Student: A methionine in a loop of the target, a BACON domain-containing protein from Bacteroidales, lies against both helices of this minibinder.

The target sequence: MKRLNFFKLLSLVMFSIFSSCSTPSFEETIDGKQSDTIGLSINDTTVDSNGKQLTATTQGMNWKFSEIYDNSKMIEFDNQTTLPFSINGEWFSIVKQSETKFAINVSPNKTGKCRVLEIVMVDRNYSCRLNISQNK

The starting binder: DEEIGEAIYRALSKILRRLRAYYYDNLGSEGARIAARIYNELDIISEAVKEYIRRREAERAAQ

A model of the two together, with the target as the first chain:
Amino acid sequence: MKRLNFFKLLSLVMFSIFSSCSTPSFEETIDGKQSDTIGLSINDTTVDSNGKQLTATTQGMNWKFSEIYDNSKMIEFDNQTTLPFSINGEWFSIVKQSETKFAINVSPNKTGKCRVLEIVMVDRNYSCRLNISQNK
Amino acid sequence: DEEIGEAIYRALSKILRRLRAYYYDNLGSEGARIAARIYNELDIISEAVKEYIRRREAERAAQ
């Protein structure tokens, strides 16, 4: 009886250790412990198939676009210091209007499939991600 | 399915962002100097992966 209780106690301790290892207090945050120096005004958004224009603002003025994906497909682009500038994909455009403002234009979806635009922004040691999903 | 080139590019981009964050968090340290050297080497590889992706897309568009 004592030996069985000891093994049960040991199992509970091992289970507790493994359970605590699975806690993600940070979902895929890209930034470490740094303060949010971008201050993006919008969160992940779902738009309907008709298309939409979204406007985003930032509290910071030193950020740049780091990566842009059409689902899994990389979108090649260069940040420019002359504003405004555009980044264009097959079904979206992103216009950086000022150091603190950009617009996302989403075309109507005639593909019959959901699609996702992923935008990663960086400012020194801080990064954030914005997902725009479009329904079919 | 995600192509192998895109998968590799995403992984490299994640590492590069972490190296960038470490660099700025540790300015002036030996670790920051090491991170900058690693960043520069991986950035060269990342550019090569981008070129591979571009060639693959051009080949598909020609088919």

How should I read the outcomes?

Tutor: Every structure and binding outcome here is computed, and none is measured. Each round changes the parent sequence, the best binder so far, and is compared with it.

Student: What does I53W do in the binder's second helix?

Tutor: It is expected to be a much weaker binder. I53 rests against that methionine, target M74, whereas the variant has no reliable placement. Tryptophan may be too bulky here.

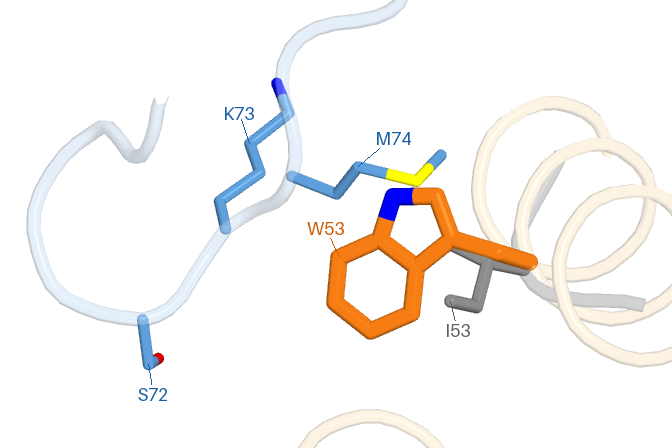
I53W near target S72, K73 and M74, with the old side chain gray, the new one orange and target residues blue. Here and below, any dashes link polar atoms that lie close in one sampled model; only those that persist from model to model count as bonds in the text.

Student: And R10Y+Y24M, in the first helix?

Tutor: Expect a far weaker binder. R10 lies against target Y69, hydrogen-bonds to the N71 backbone and forms a salt bridge with E118, while Y24 leans on target R124 and N125. The pair removes a charge and a ring from those spots, and no dependable complex emerges. Either change could be responsible.

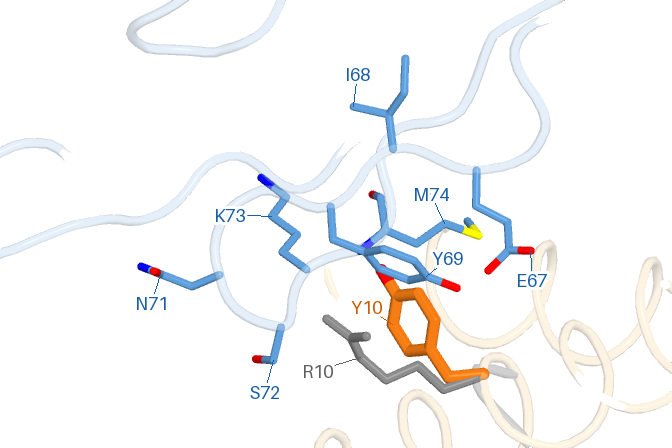
R10Y near target Y69 and N71.

Student: What about R20L, in the same helix?

Tutor: This too is expected to bind much more weakly. R20 sits near the like charge of target K64, but hydrogen-bonds to the backbone of target R124. Leucine's side chain cannot donate that bond, which may explain why its complex is uncertain.

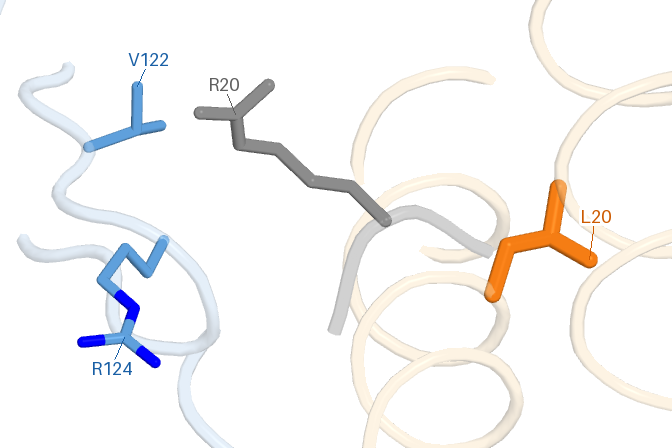
R20L near target V122 and R124.

Student: How does R10K fare?

Tutor: It is predicted to be a far weaker binder, with no settled position. Lysine keeps the charge, but probably cannot span target Y69, N71 and E118 as arginine's broad, flat guanidinium group does.

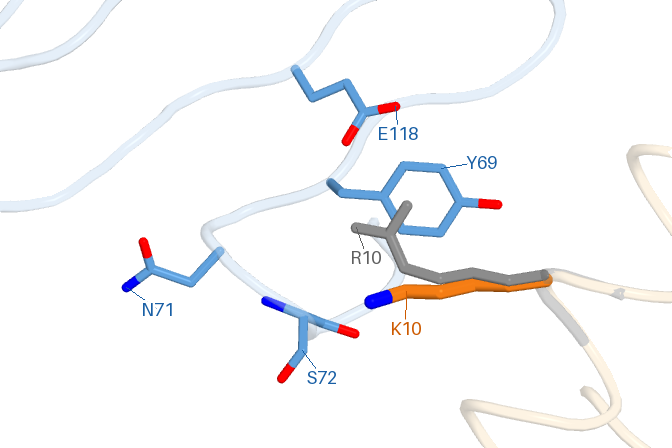
R10K near target Y69, N71 and E118.

Student: What happens with A21G, in the first helix?

Tutor: A much weaker binder is expected. The methyl group of A21 touches target N125. Glycine removes it and tends to loosen helices, and either effect could leave the placement as uncertain as it is.

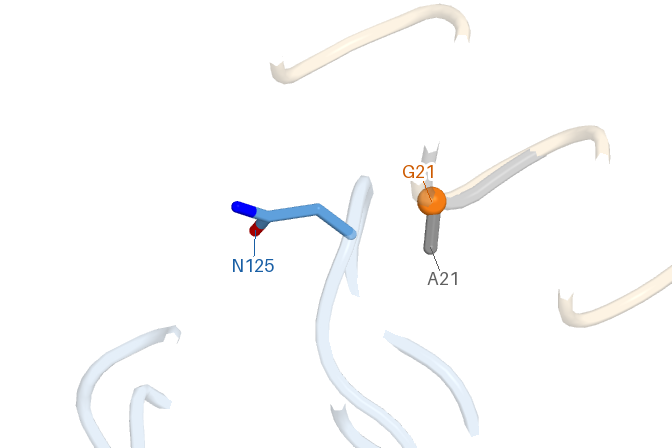
A21G near target N125.

Student: And A21Y?

Tutor: Again, expect a far weaker binder, without a trustworthy complex. Tyrosine probably crowds the target's N125 loop. Taken with glycine, this suggests a space suited to a small side chain.

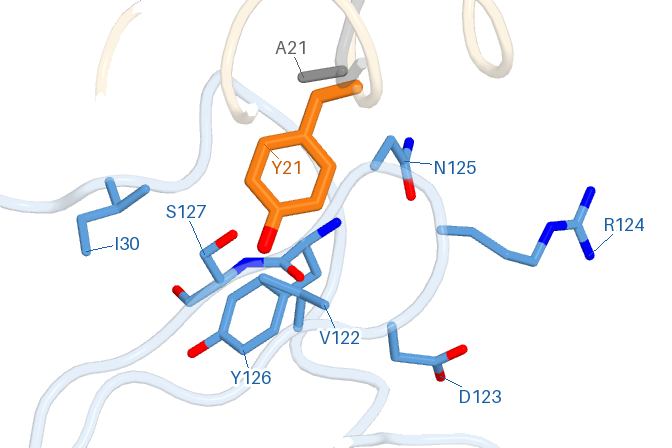
A21Y near target R124, N125 and Y126.

Student: What comes of D25T+I53W?

Tutor: The pair is expected to be a much weaker binder, and its position is unresolved. D25, in the first helix, hydrogen-bonds to target Q34 and N125, which threonine may not reach. But I53W beside target M74 has a large predicted cost alone, so we cannot judge D25T.

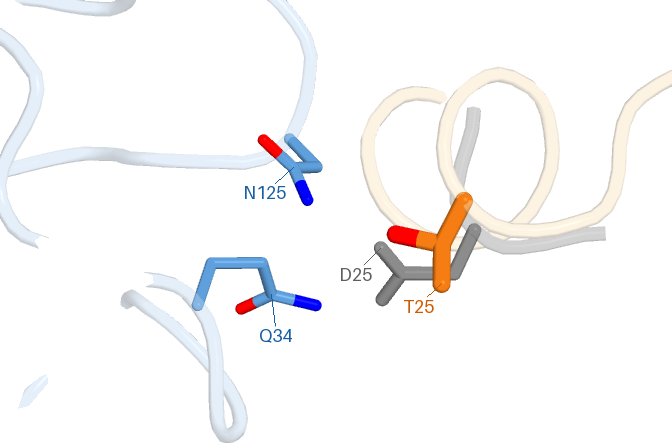
D25T near target Q34 and N125.

Student: How about K50L, in the second helix?

Tutor: It is predicted to bind far more weakly. K50 lies against target M74, while the variant finds no convincing fit. Leucine ordinarily suits methionine, so perhaps lysine's flexible reach or its charge matters.

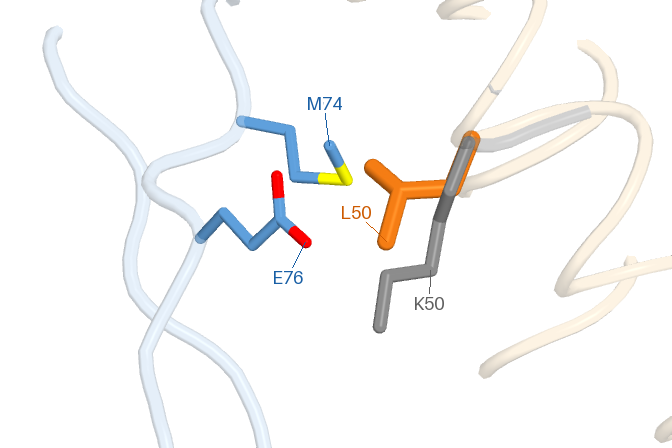
K50L near target M74 and E76.

Student: What does Y24S do?

Tutor: It is expected to be a much weaker binder, with no reliable placement. Serine keeps a hydroxyl but lacks the ring, which suggests that tyrosine's broad surface against target R124 and N125 is what counts.

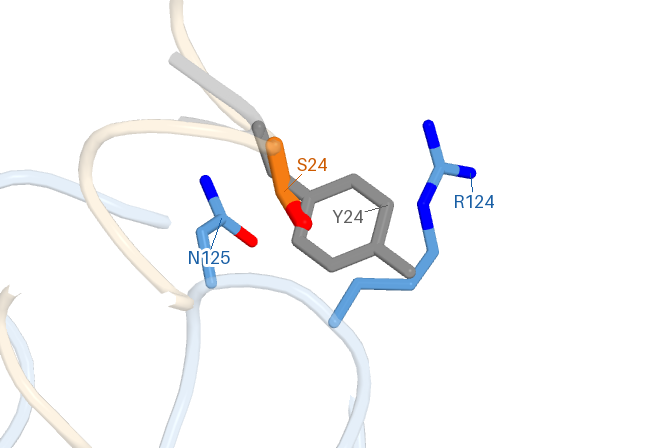
Y24S near target R124 and N125.

Student: And R55E, in the second helix?

Tutor: This one is expected to be a stronger binder and becomes the parent sequence. Neither arginine nor glutamate touches the target consistently at this stage, so the contacts leave the gain unexplained.

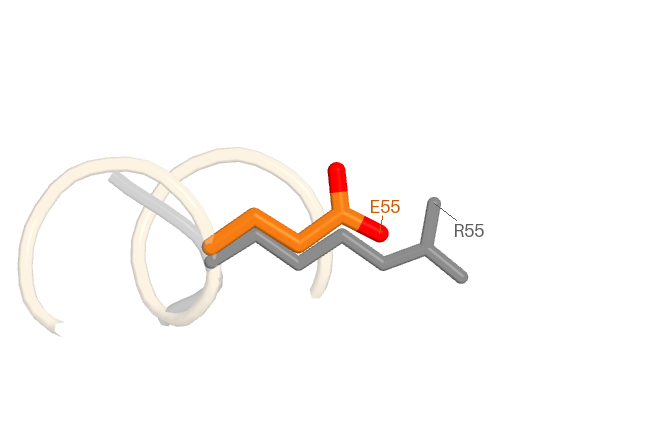
R55E, with no target residue close enough to draw.

Student: What about I8R, in the first helix?

Tutor: Expect a far weaker binder. I8 has no lasting target contact in this parent, yet the variant cannot be placed with confidence. The contacts offer no reason, though a charge might disrupt a hydrophobic face of the binder.

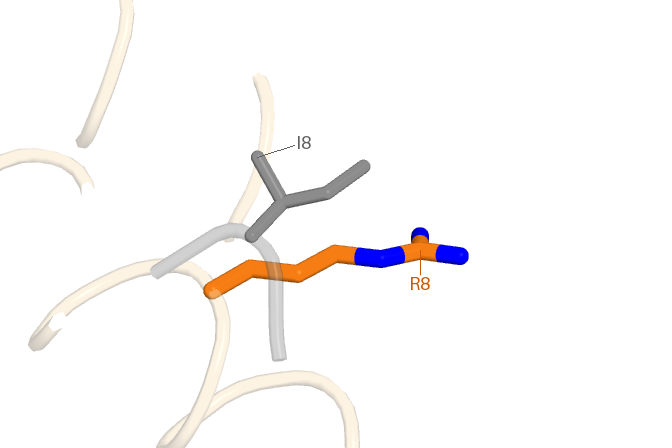
I8R, with no target residue close enough to draw.

Student: How does E2T fare, at the start of that helix?

Tutor: It is expected to be about as strong a binder, so the parent stays. E2 touches target S72 and threonine lets go, suggesting that this contact contributes little.

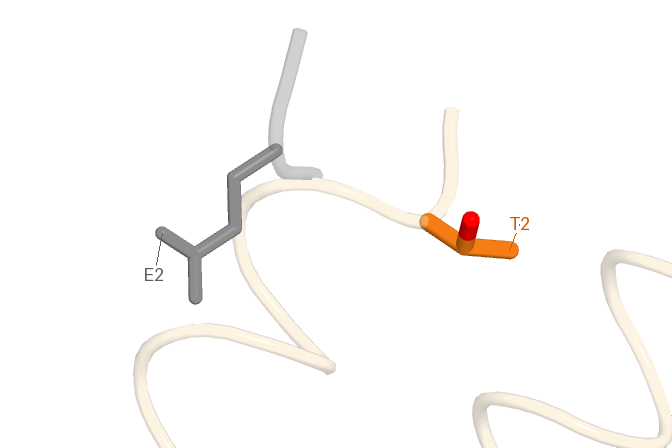
E2T, with no target residue close enough to draw.

Student: And R54K, in the second helix?

Tutor: A much weaker binder is expected. Lysine keeps the salt bridge to target E76, but the binder shifts, and its R18 now meets target E27. Arginine's reach may help set the orientation, though the contacts don't establish that.

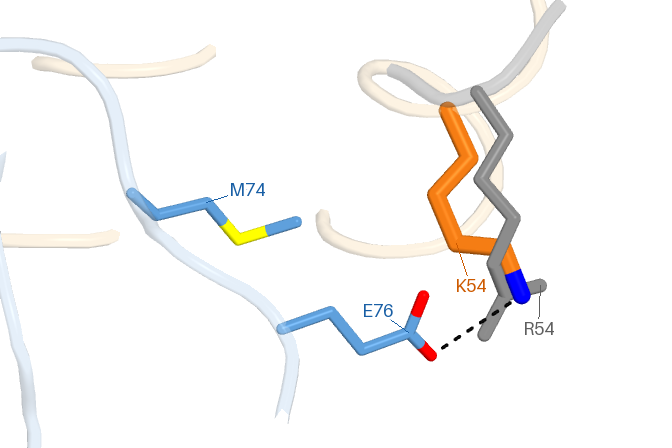
R54K near target M74 and E76.

Student: What happens with E57R, farther along that helix?

Tutor: It is expected to be a stronger binder, and we carry it forward. E57 only grazes target K73, whereas arginine hydrogen-bonds to the backbone of target M74. That bond, which glutamate cannot donate, plausibly explains the gain, even as binder E2 leaves target S72.

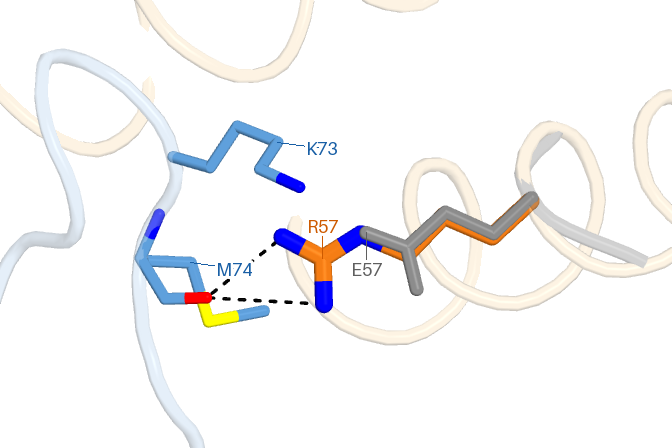
E57R near target K73 and M74.

Student: What about E6S+I38R, one in each helix?

Tutor: Together they are expected to make a stronger binder, the new parent sequence. Like E6, S6 touches target K73 and hydrogen-bonds to the M74 backbone. I38 has no regular contact, and R38 just brushes target S19. The binder shifts: its R10 regains the bond to the target's N71 backbone, its L12 meets target V13, and its Y22 meets target F26. The new seating may explain the gain, but neither change can be credited alone.

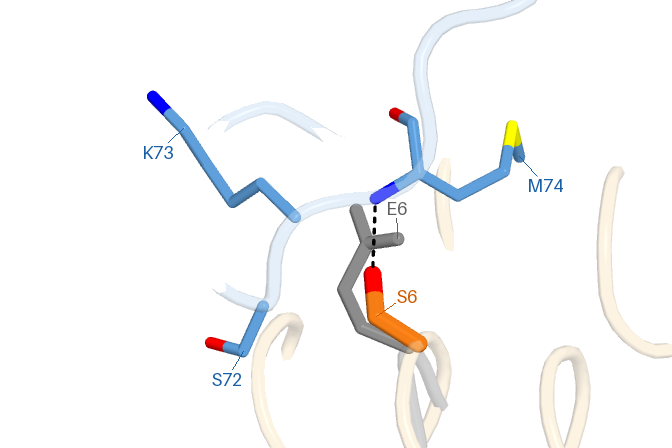
E6S near target S72, K73 and M74.

Student: How does R10L do?

Tutor: It is predicted to be a far weaker binder, with no dependable complex. Leucine might cover target Y69, but its side chain cannot bond to N71 or E118. With the lysine result, this suggests that both arginine's shape and its charge matter.

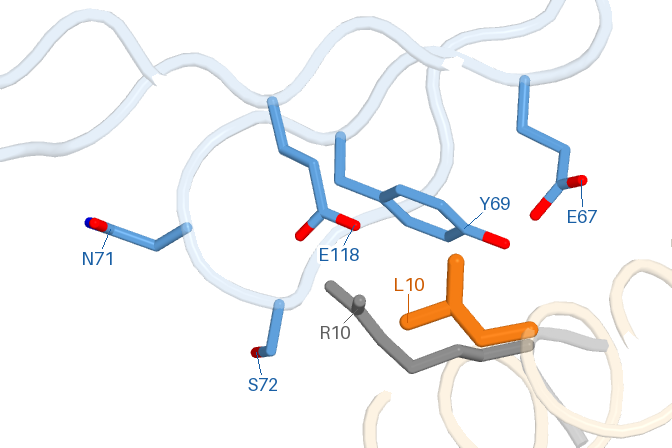
R10L near target Y69, N71 and E118.

Student: And I4V+I45V, one in each helix?

Tutor: Expect a binder of similar strength, so the parent is retained. V4 loses the contact I4 has with target F6, and V45 keeps target V13 but loses target L12. Binder L12 and Y22 also leave target V13 and F26. This hydrophobic surface appears to tolerate some trimming.

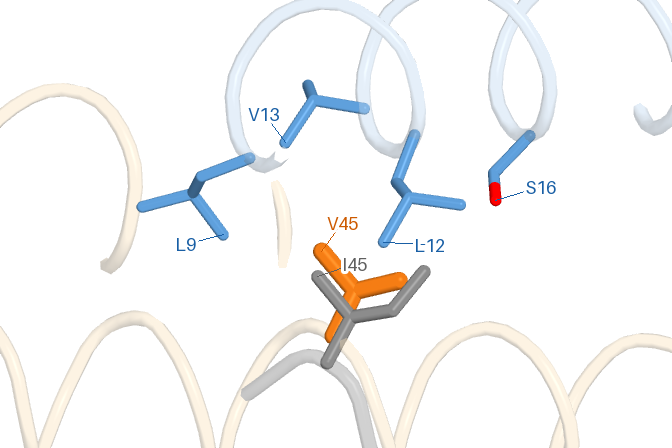
I45V near target L12, V13 and S16.

Student: Which design comes out best overall?

Tutor: The one carrying E6S+I38R+R55E+E57R. It is expected to be a much stronger binder than the start, and its interface is predicted with confidence. In this complex, binder E55 hydrogen-bonds to the backbone of target M1, and binder I8 lies against target F6 and L10, which may bear on the I8R result.

Its sequence: DEEIGSAIYRALSKILRRLRAYYYDNLGSEGARIAARRYNELDIISEAVKEYIRERRAERAAQ

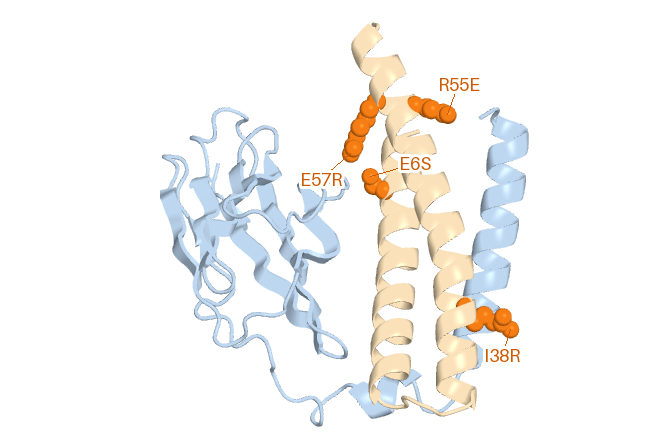
The final complex, with the target pale blue, the binder pale orange and side chains that differ from the start as orange spheres.

Student: So what does this target want from a binder?

Tutor: The predictions favor arginine at binder position 10, reaching target Y69, N71 and E118. Around target M74 they favor binder K50 and I53, with R57 bonding to the backbone and R54 pairing with target E76. Along the target's R124 and N125 loop, they favor arginine at binder position 20, a small alanine at 21 and an aromatic ring at 24. Binder R17 pairs with target E67 and binder D25 bonds to target Q34 and N125, though neither is tested alone.

Against the target's helical stretch, the predictions favor keeping binder I8 hydrophobic, while positions 4 and 45 accept valine together. They also favor glutamate at 55, and S6 with R38 as a pair. They argue against bulky rings at 21 or 53, glycine at 21, serine at 24, arginine at 8, leucine at 10, 20 or 50, and lysine in place of arginine at 10 or 54.